# Editing a nanobody against plasmid maintenance system killer

The target is the bacterial protein plasmid maintenance system killer: MIRSWRNAASRKLWEGHPSNQFRGLDVEAAIDLLLALNAAKTLQDLSPLRSVGLHKLKGERSKQWAMTVNDRWRICFEFRKGDAFDVEIVDYHKG

The starting nanobody, numbered sequentially along its chain: QWQLVESGGGLVQAGGSLRLSCTASGRTSSIKVTGWYRQTAGNEREWVAYILSSGLTLYADSVKGRFTISRDNAKNTVYLQMNSLKPEDTAVYYCAASSDRRGVLSPNGEYDSWGQGTPVTVSS

The two are predicted to dock like this:
Amino acid sequence: MIRSWRNAASRKLWEGHPSNQFRGLDVEAAIDLLLALNAAKTLQDLSPLRSVGLHKLKGERSKQWAMTVNDRWRICFEFRKGDAFDVEIVDYHKG
Amino acid sequence: QWQLVESGGGLVQAGGSLRLSCTASGRTSSIKVTGWYRQTAGNEREWVAYILSSGLTLYADSVKGRFTISRDNAKNTVYLQMNSLKPEDTAVYYCAASSDRRGVLSPNGEYDSWGQGTPVTVSS
């Protein structure tokens, strides 16, 4: 289950109130991926989603995983014991 | 706002297969999620699987690897392919549809429409 959010904008998008900062984000696809993340018991539950490019991040984000929504938009999160933490919708340009 | 009709239920021996169908009529372009649920007497409905309008599919742990949900948009039909059936799969199976994909987050499913149910019996 999703247990925490990195920021209020990501949480509000989940709640149906996307911020103007998400220009070009496919909001429906983002919510679908967040629903999958919320239901996942293991990361393997996400790997059959062929278009999401699930991968572990490097450097300062080395505890995080990412899924692609569309274009440069990613969902980043930590995953532990069947729960997702610090879930964030990130523009690739902001790194 | 939609009418949902399930079909394909019946009696099958353990290890067998069935394919359930859920055909929708009405304003089907507004459907964002279709789900399958099952219920035994005296128990609450149990979620089985759902398919989102994006094509994303999710399954309950009890059916992963045995059941496959799919959609044929041309026929407005969602299928549940049930393989390797066990006696504990015996239930009445319901399909449901909603215009709000977040309806799946409710424990009982906040779906706009439900089908009448199709019984499945798996004999040992």

Every structure and binding outcome here comes from computation rather than experiment.

## Leucine 52 to phenylalanine, leucine 105 to phenylalanine

Q: Is this variant predicted to bind less or more avidly than the starting nanobody, our first working design?

A: Less avidly. Binder Leu52 in CDR2 rests against target Asp32, and Leu105 in CDR3 against target Trp14 and Leu35. The variant has no reliable bound structure. Added bulk may be responsible, but this pair alone cannot show where. Neither edit is kept.

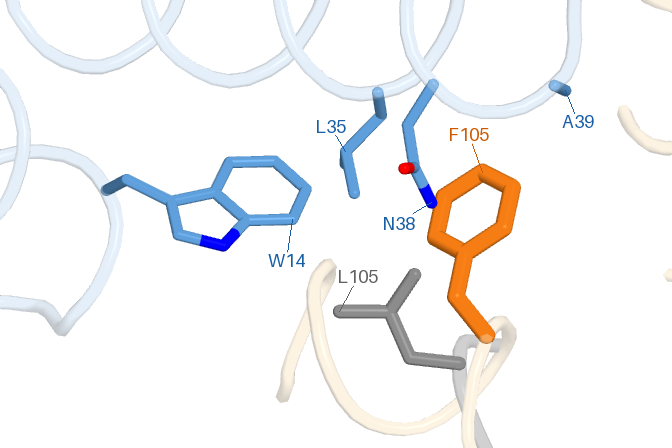
Leucine 105 to phenylalanine, with the old side chain gray, the new one orange, and target Trp14, Leu35, Asn38 and Ala39 blue. In every panel, a dashed line is a polar contact in that particular model; only those that persist from model to model count as bonds in the text.

## Arginine 102 to phenylalanine, valine 104 to methionine

Q: Were the binder to carry these CDR3 edits, how would it fare?

A: Likely worse than the working design, which stays. Binder Arg102 hydrogen-bonds to the backbone of target Trp14 and Glu15, while binder Val104 touches target Leu35. Phenylalanine's side chain cannot make those bonds, and methionine needs more room than valine. Either could matter, but the variant cannot be placed with confidence.

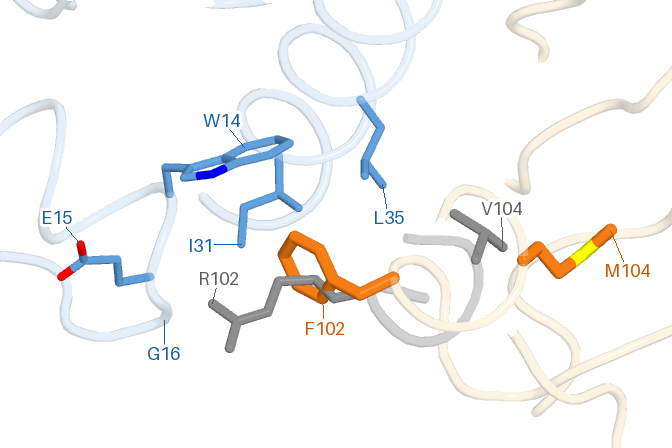
Arginine 102 to phenylalanine and valine 104 to methionine, beside target Trp14, Glu15 and Leu35.

## Glutamate 110 to alanine

Q: True or false: this edit would boost the binder's predicted affinity.

A: False; predicted affinity stays about level. Neither side chain at this CDR3 position makes lasting contact with the target, which probably explains why losing the charge matters little. The working design keeps Glu110.

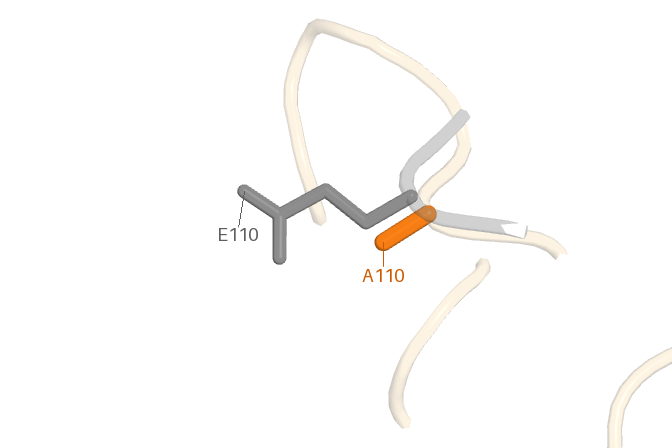
Glutamate 110 to alanine, with no target residue close enough to draw.

## Serine 54 to tyrosine, leucine 105 to tryptophan

Q: With these edits, is the binder expected to become less sticky toward the target?

A: Yes, less sticky in the prediction, so both are dropped. Binder Ser54 in CDR2 hydrogen-bonds to target Asp32, and tyrosine would hold its hydroxyl much farther out. Tryptophan may crowd the spot where binder Leu105 meets target Trp14 and Leu35. No convincing complex emerges to separate these possibilities.

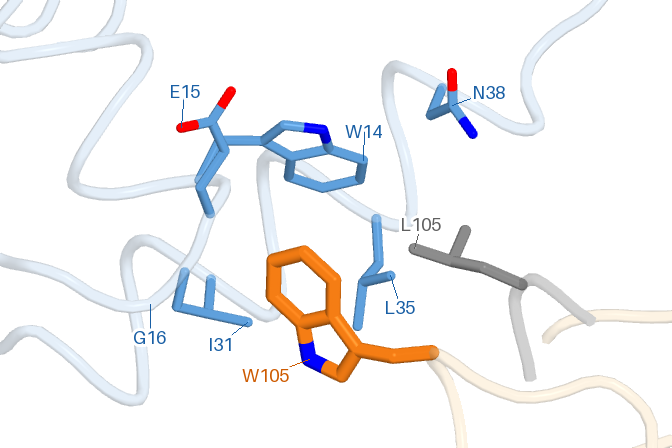
Leucine 105 to tryptophan, near target Trp14, Leu35 and Asn38.

## Tyrosine 50 to phenylalanine, arginine 101 to glutamine

Q: Is this variant likely to gain or lose affinity?

A: It is predicted to lose affinity and is set aside. Binder Tyr50 only grazes target Leu35, whereas Arg101 in CDR3 forms salt bridges with target Glu28 and Asp32 and lies against Ile31 and Leu35. Losing a positive charge beside this acidic helix is a plausible cause, though the edits come together and the variant's binding position is uncertain.

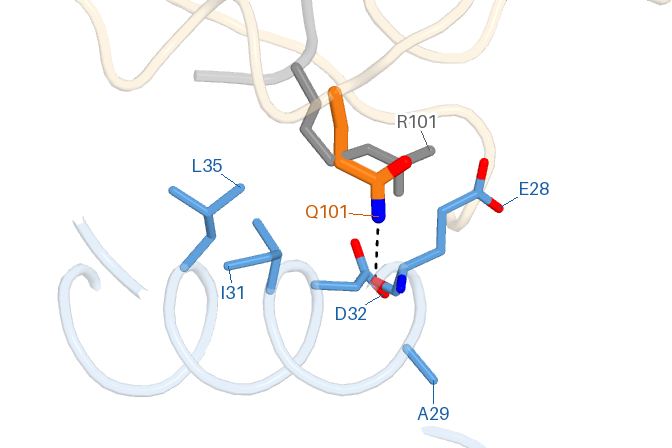
Arginine 101 to glutamine, beside target Glu28, Ile31, Asp32 and Leu35.

## Leucine 56 to isoleucine, leucine 58 to isoleucine

Q: What is the expected binding outcome of these CDR2 edits?

A: Probably improved binding, and this becomes the working design. Binder Ile56 keeps leucine's contacts with target Asp32 and Leu49 and adds Leu33. Binder Ile58 keeps target Ala36 and adds Leu35. Nearby, binder Ser54 gains packing and a backbone hydrogen bond with target Asp32. Isoleucine is as large as leucine but branches nearer the backbone, a shape that seems to suit this helix at one or both positions.

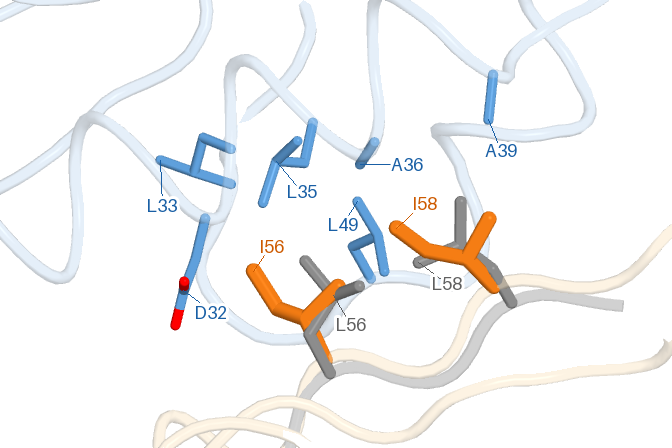
Leucine 56 to isoleucine and leucine 58 to isoleucine, with target Asp32, Leu33, Leu35, Ala36 and Leu49.

## Serine 53 to lysine, leucine 105 to isoleucine

Q: Should we expect this variant to bind less or more avidly than the working design?

A: Less avidly, by the prediction, so neither edit stays. Binder position 53 only brushes target Asp32 before and after, and binder Ile105 retains the contacts with target Trp14 and Leu35. Binder Arg101 even gains a hydrogen bond to the backbone of target Glu28. The contacts do not explain the decline.

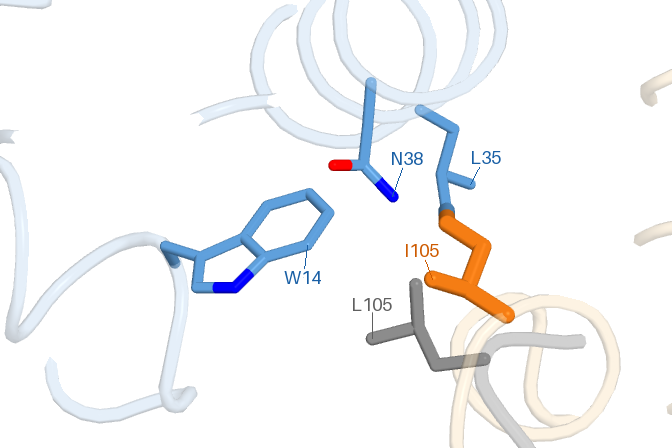
Leucine 105 to isoleucine, beside target Trp14, Leu35 and Asn38.

## Leucine 52 to valine, isoleucine 58 to asparagine

Q: How would a binder carrying this pair fare against the target?

A: Likely far worse, leaving the working design unchanged. Binder Leu52 now touches target Asp32 and Leu35, and binder Ile58 covers target Leu35 and Ala36. Valine is shorter and asparagine is polar, so together they may weaken the hydrophobic cover over this helix. There is no dependable model of the complex to confirm it.

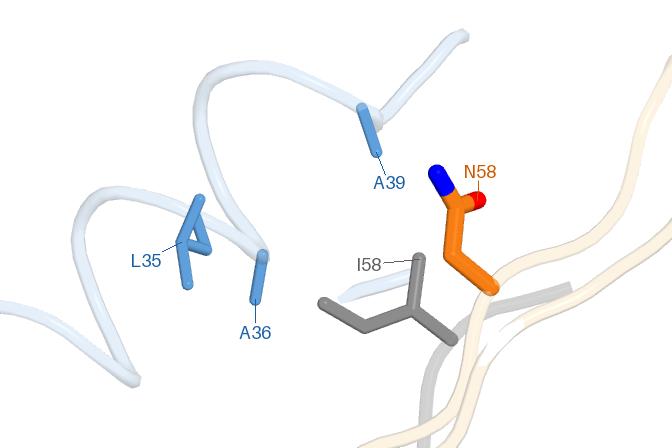
Isoleucine 58 to asparagine, near target Leu35, Ala36 and Ala39.

## Leucine 52 to phenylalanine

Q: True or false: this edit alone would boost affinity.

A: True, predicted affinity goes up, and Phe52 joins the working design. Like leucine, it touches target Asp32 and Leu35, though binder Ser54 loses its backbone hydrogen bond to that aspartate. The broader ring may cover the same patch more fully. This points to phenylalanine 105 as the problem in the first variant, although positions 56 and 58 have changed since.

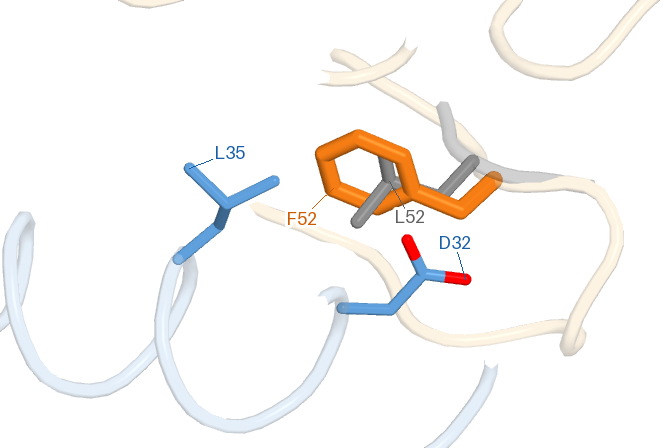
Leucine 52 to phenylalanine, beside target Asp32 and Leu35.

## Serine 54 to threonine, tyrosine 111 to phenylalanine

Q: Does the binder become less sticky with these edits?

A: No, it is predicted to become stickier, and both carry forward. Binder Thr54 preserves serine's hydrogen bond to target Asp32, while its packing shifts from target Ala29 and Asp32 to Glu28 and Ala29. Its extra methyl group may improve the fit. Binder position 111 makes no consistent target contact in either form, but neither edit is tested alone.

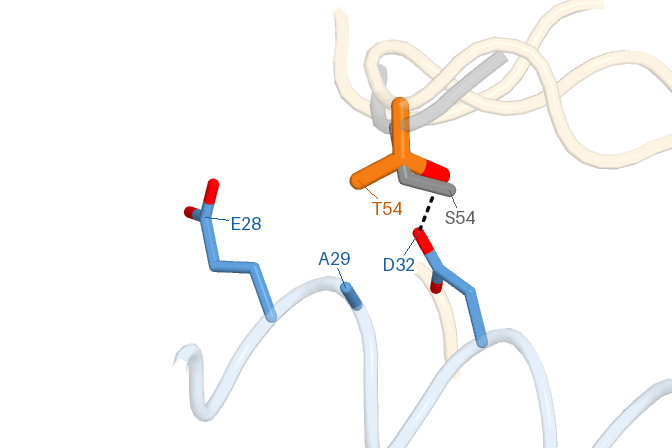
Serine 54 to threonine, with target Glu28, Ala29 and Asp32.

## Threonine 57 to serine, arginine 101 to lysine

Q: Would you expect this variant to gain or lose affinity?

A: A loss is predicted, so the working design stands. Binder Lys101 keeps the salt bridges to target Glu28 and Asp32, and adds contact with Leu35 and a hydrogen bond to the Glu28 backbone. However, target Glu28 loses its salt bridge with binder Lys32 and its packing with binder Thr54, and binder Ile58 leaves target Leu35. Binder position 57 also loses a faint contact with target Leu49. Conserving charge may not be enough to preserve the surrounding fit.

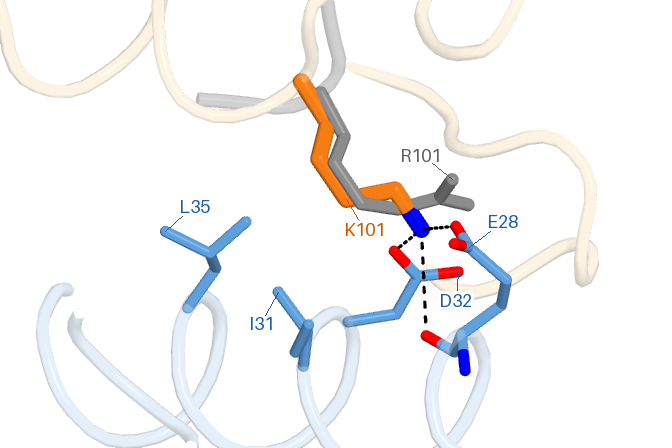
Arginine 101 to lysine, beside target Glu28, Ile31, Asp32 and Leu35.

## Threonine 54 to arginine, isoleucine 58 to glutamine

Q: What binding outcome is expected from this pair?

A: Probably much diminished binding, and both edits are discarded. Binder Arg54 forms salt bridges with target Asp26 and Glu28 but gives up the hydrogen bond to Asp32. Binder Gln58 still touches target Ala36, but trades packing on Leu35 and Ala39 for a hydrogen bond to the Leu35 backbone. Binder Asp61 also gains a salt bridge with target Lys41. The new polar contacts apparently fail to repay what is lost, perhaps because polar groups must shed water to make them.

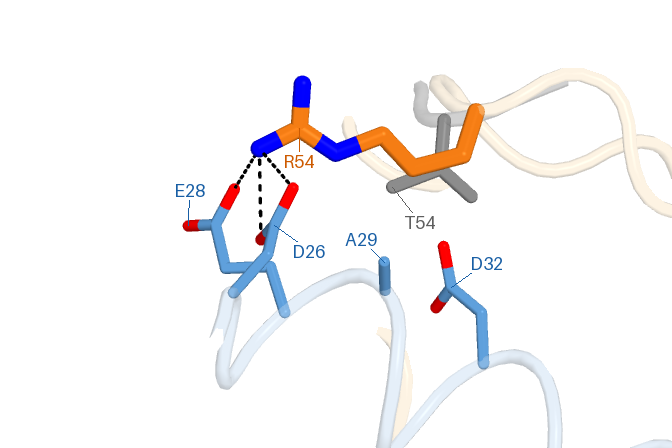
Threonine 54 to arginine, near target Asp26, Glu28, Ala29 and Asp32.

## Threonine 54 to alanine, isoleucine 58 to tryptophan

Q: Does this variant bind less or more avidly in the prediction?

A: Far less avidly, and it is not kept. Alanine lacks the hydroxyl that binder Thr54 offers target Asp32, and tryptophan may be too large for the place binder Ile58 fills against target Leu35, Ala36 and Ala39. With no trustworthy bound structure, both explanations remain inferences.

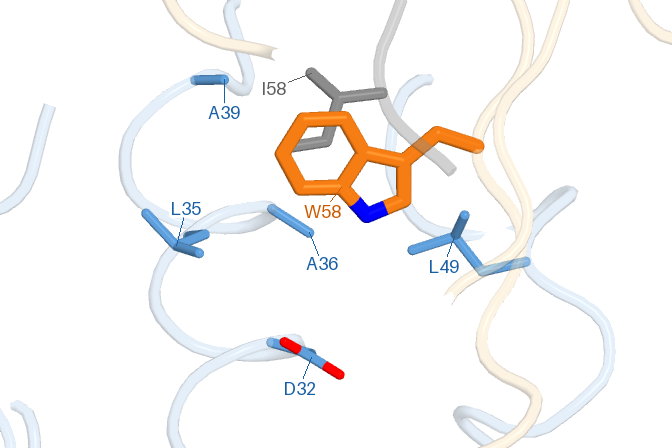
Isoleucine 58 to tryptophan, with target Leu35, Ala36, Ala39 and Leu49.

## Serine 98 to aspartate, aspartate 100 to asparagine

Q: Were CDR3 to carry these edits, how would the binder fare?

A: Likely worse than the working design, which is retained. Neither position holds a contact with the target before or after, so contacts offer no explanation. Moving a negative charge might alter the loop's preferred shape.

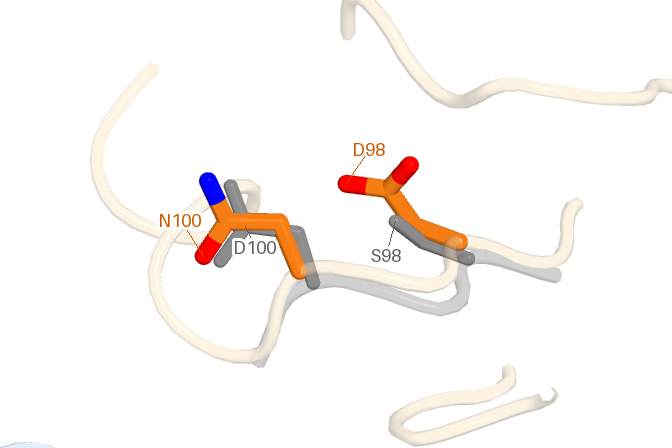
Serine 98 to aspartate and aspartate 100 to asparagine, with no target residue near enough to show.

## Isoleucine 56 to lysine, arginine 102 to methionine

Q: True or false: these edits would raise affinity.

A: False; predicted affinity falls sharply, and neither is adopted. Lysine puts a charge where binder Ile56 lies against target Asp32 and the hydrophobic Leu33. Methionine's side chain cannot replace the hydrogen bond from binder Arg102 to the backbone of target Trp14. Either may contribute, but the variant settles into no clear binding position.

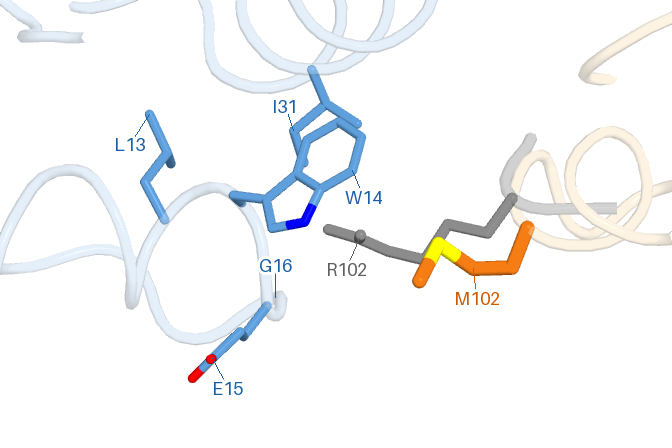
Arginine 102 to methionine, with the variant laid onto the working design's pose near target Trp14, Glu15 and Ile31.

## Threonine 54 to serine, arginine 102 to phenylalanine

Q: Is the binder less sticky with this pair?

A: No, it is predicted to be about equally sticky, so the working design stays. Binder Ser54 keeps the hydrogen bond to target Asp32. Binder Phe102 exchanges arginine's contacts with target Trp14 and Glu15 for packing against Ile31 and Leu35. Elsewhere, binder Leu105 leaves target Trp14, and binder Asp61 gains a salt bridge with target Lys41. Gains and losses may cancel. The result also casts suspicion on methionine 104 in the earlier Phe102 variant, without isolating it.

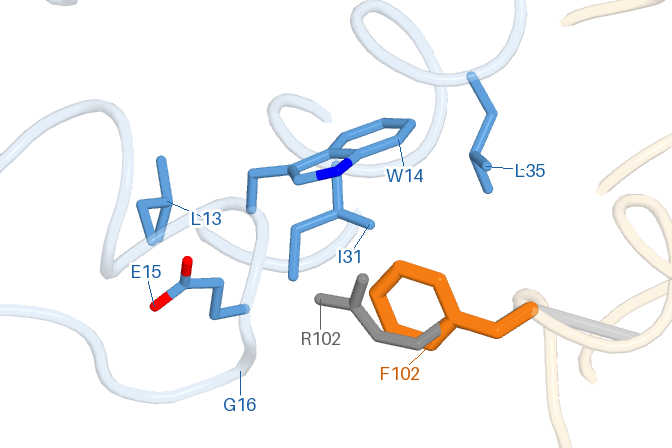
Arginine 102 to phenylalanine, near target Trp14, Glu15, Ile31 and Leu35.

## What this target wants from a binder

The best design carries Phe52, Thr54, Ile56, Ile58 and Phe111. Its interface is confidently modelled, and it is predicted to bind far better than the start.

Its sequence: QWQLVESGGGLVQAGGSLRLSCTASGRTSSIKVTGWYRQTAGNEREWVAYIFSTGITIYADSVKGRFTISRDNAKNTVYLQMNSLKPEDTAVYYCAASSDRRGVLSPNGEFDSWGQGTPVTVSS

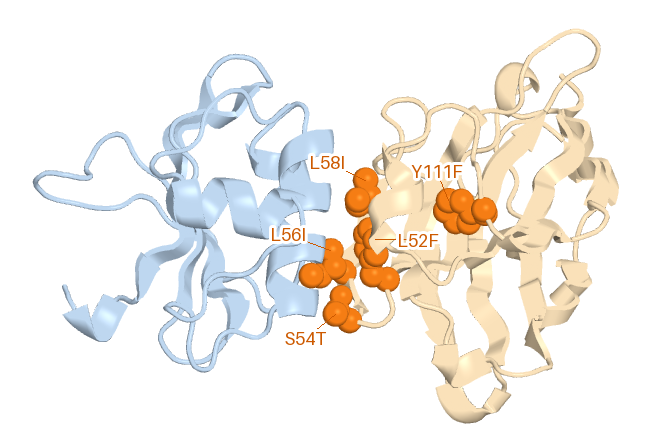
The final complex, with the target pale blue, the binder pale orange and side chains that differ from the start as orange spheres.

The predictions favor a binder that matches both the acidic and the hydrophobic parts of the target surface from Glu28 to Ala39. For the acidic part, they favor binder Arg101 bridging target Glu28 and Asp32, supported by binder Lys32 and a small hydroxyl-bearing residue at 54.

For the hydrophobic part, they favor phenylalanine at binder position 52, isoleucine at 56 and 58, and retaining Val104 and Leu105. All but Ile56 meet target Leu35. At the edges, binder Lys64 pairs with target Asp45, and position 102 appears to accept either arginine's hydrogen bonding or phenylalanine's packing.

The predictions disfavor variants with polar or very bulky residues at binder position 58, lysine at 56, or replacements for Arg101 or Leu105. These warnings all come from paired edits, so the blame on any one position is tentative. Extra salt bridges are no guarantee of better predicted binding when existing packing and hydrogen bonds are lost.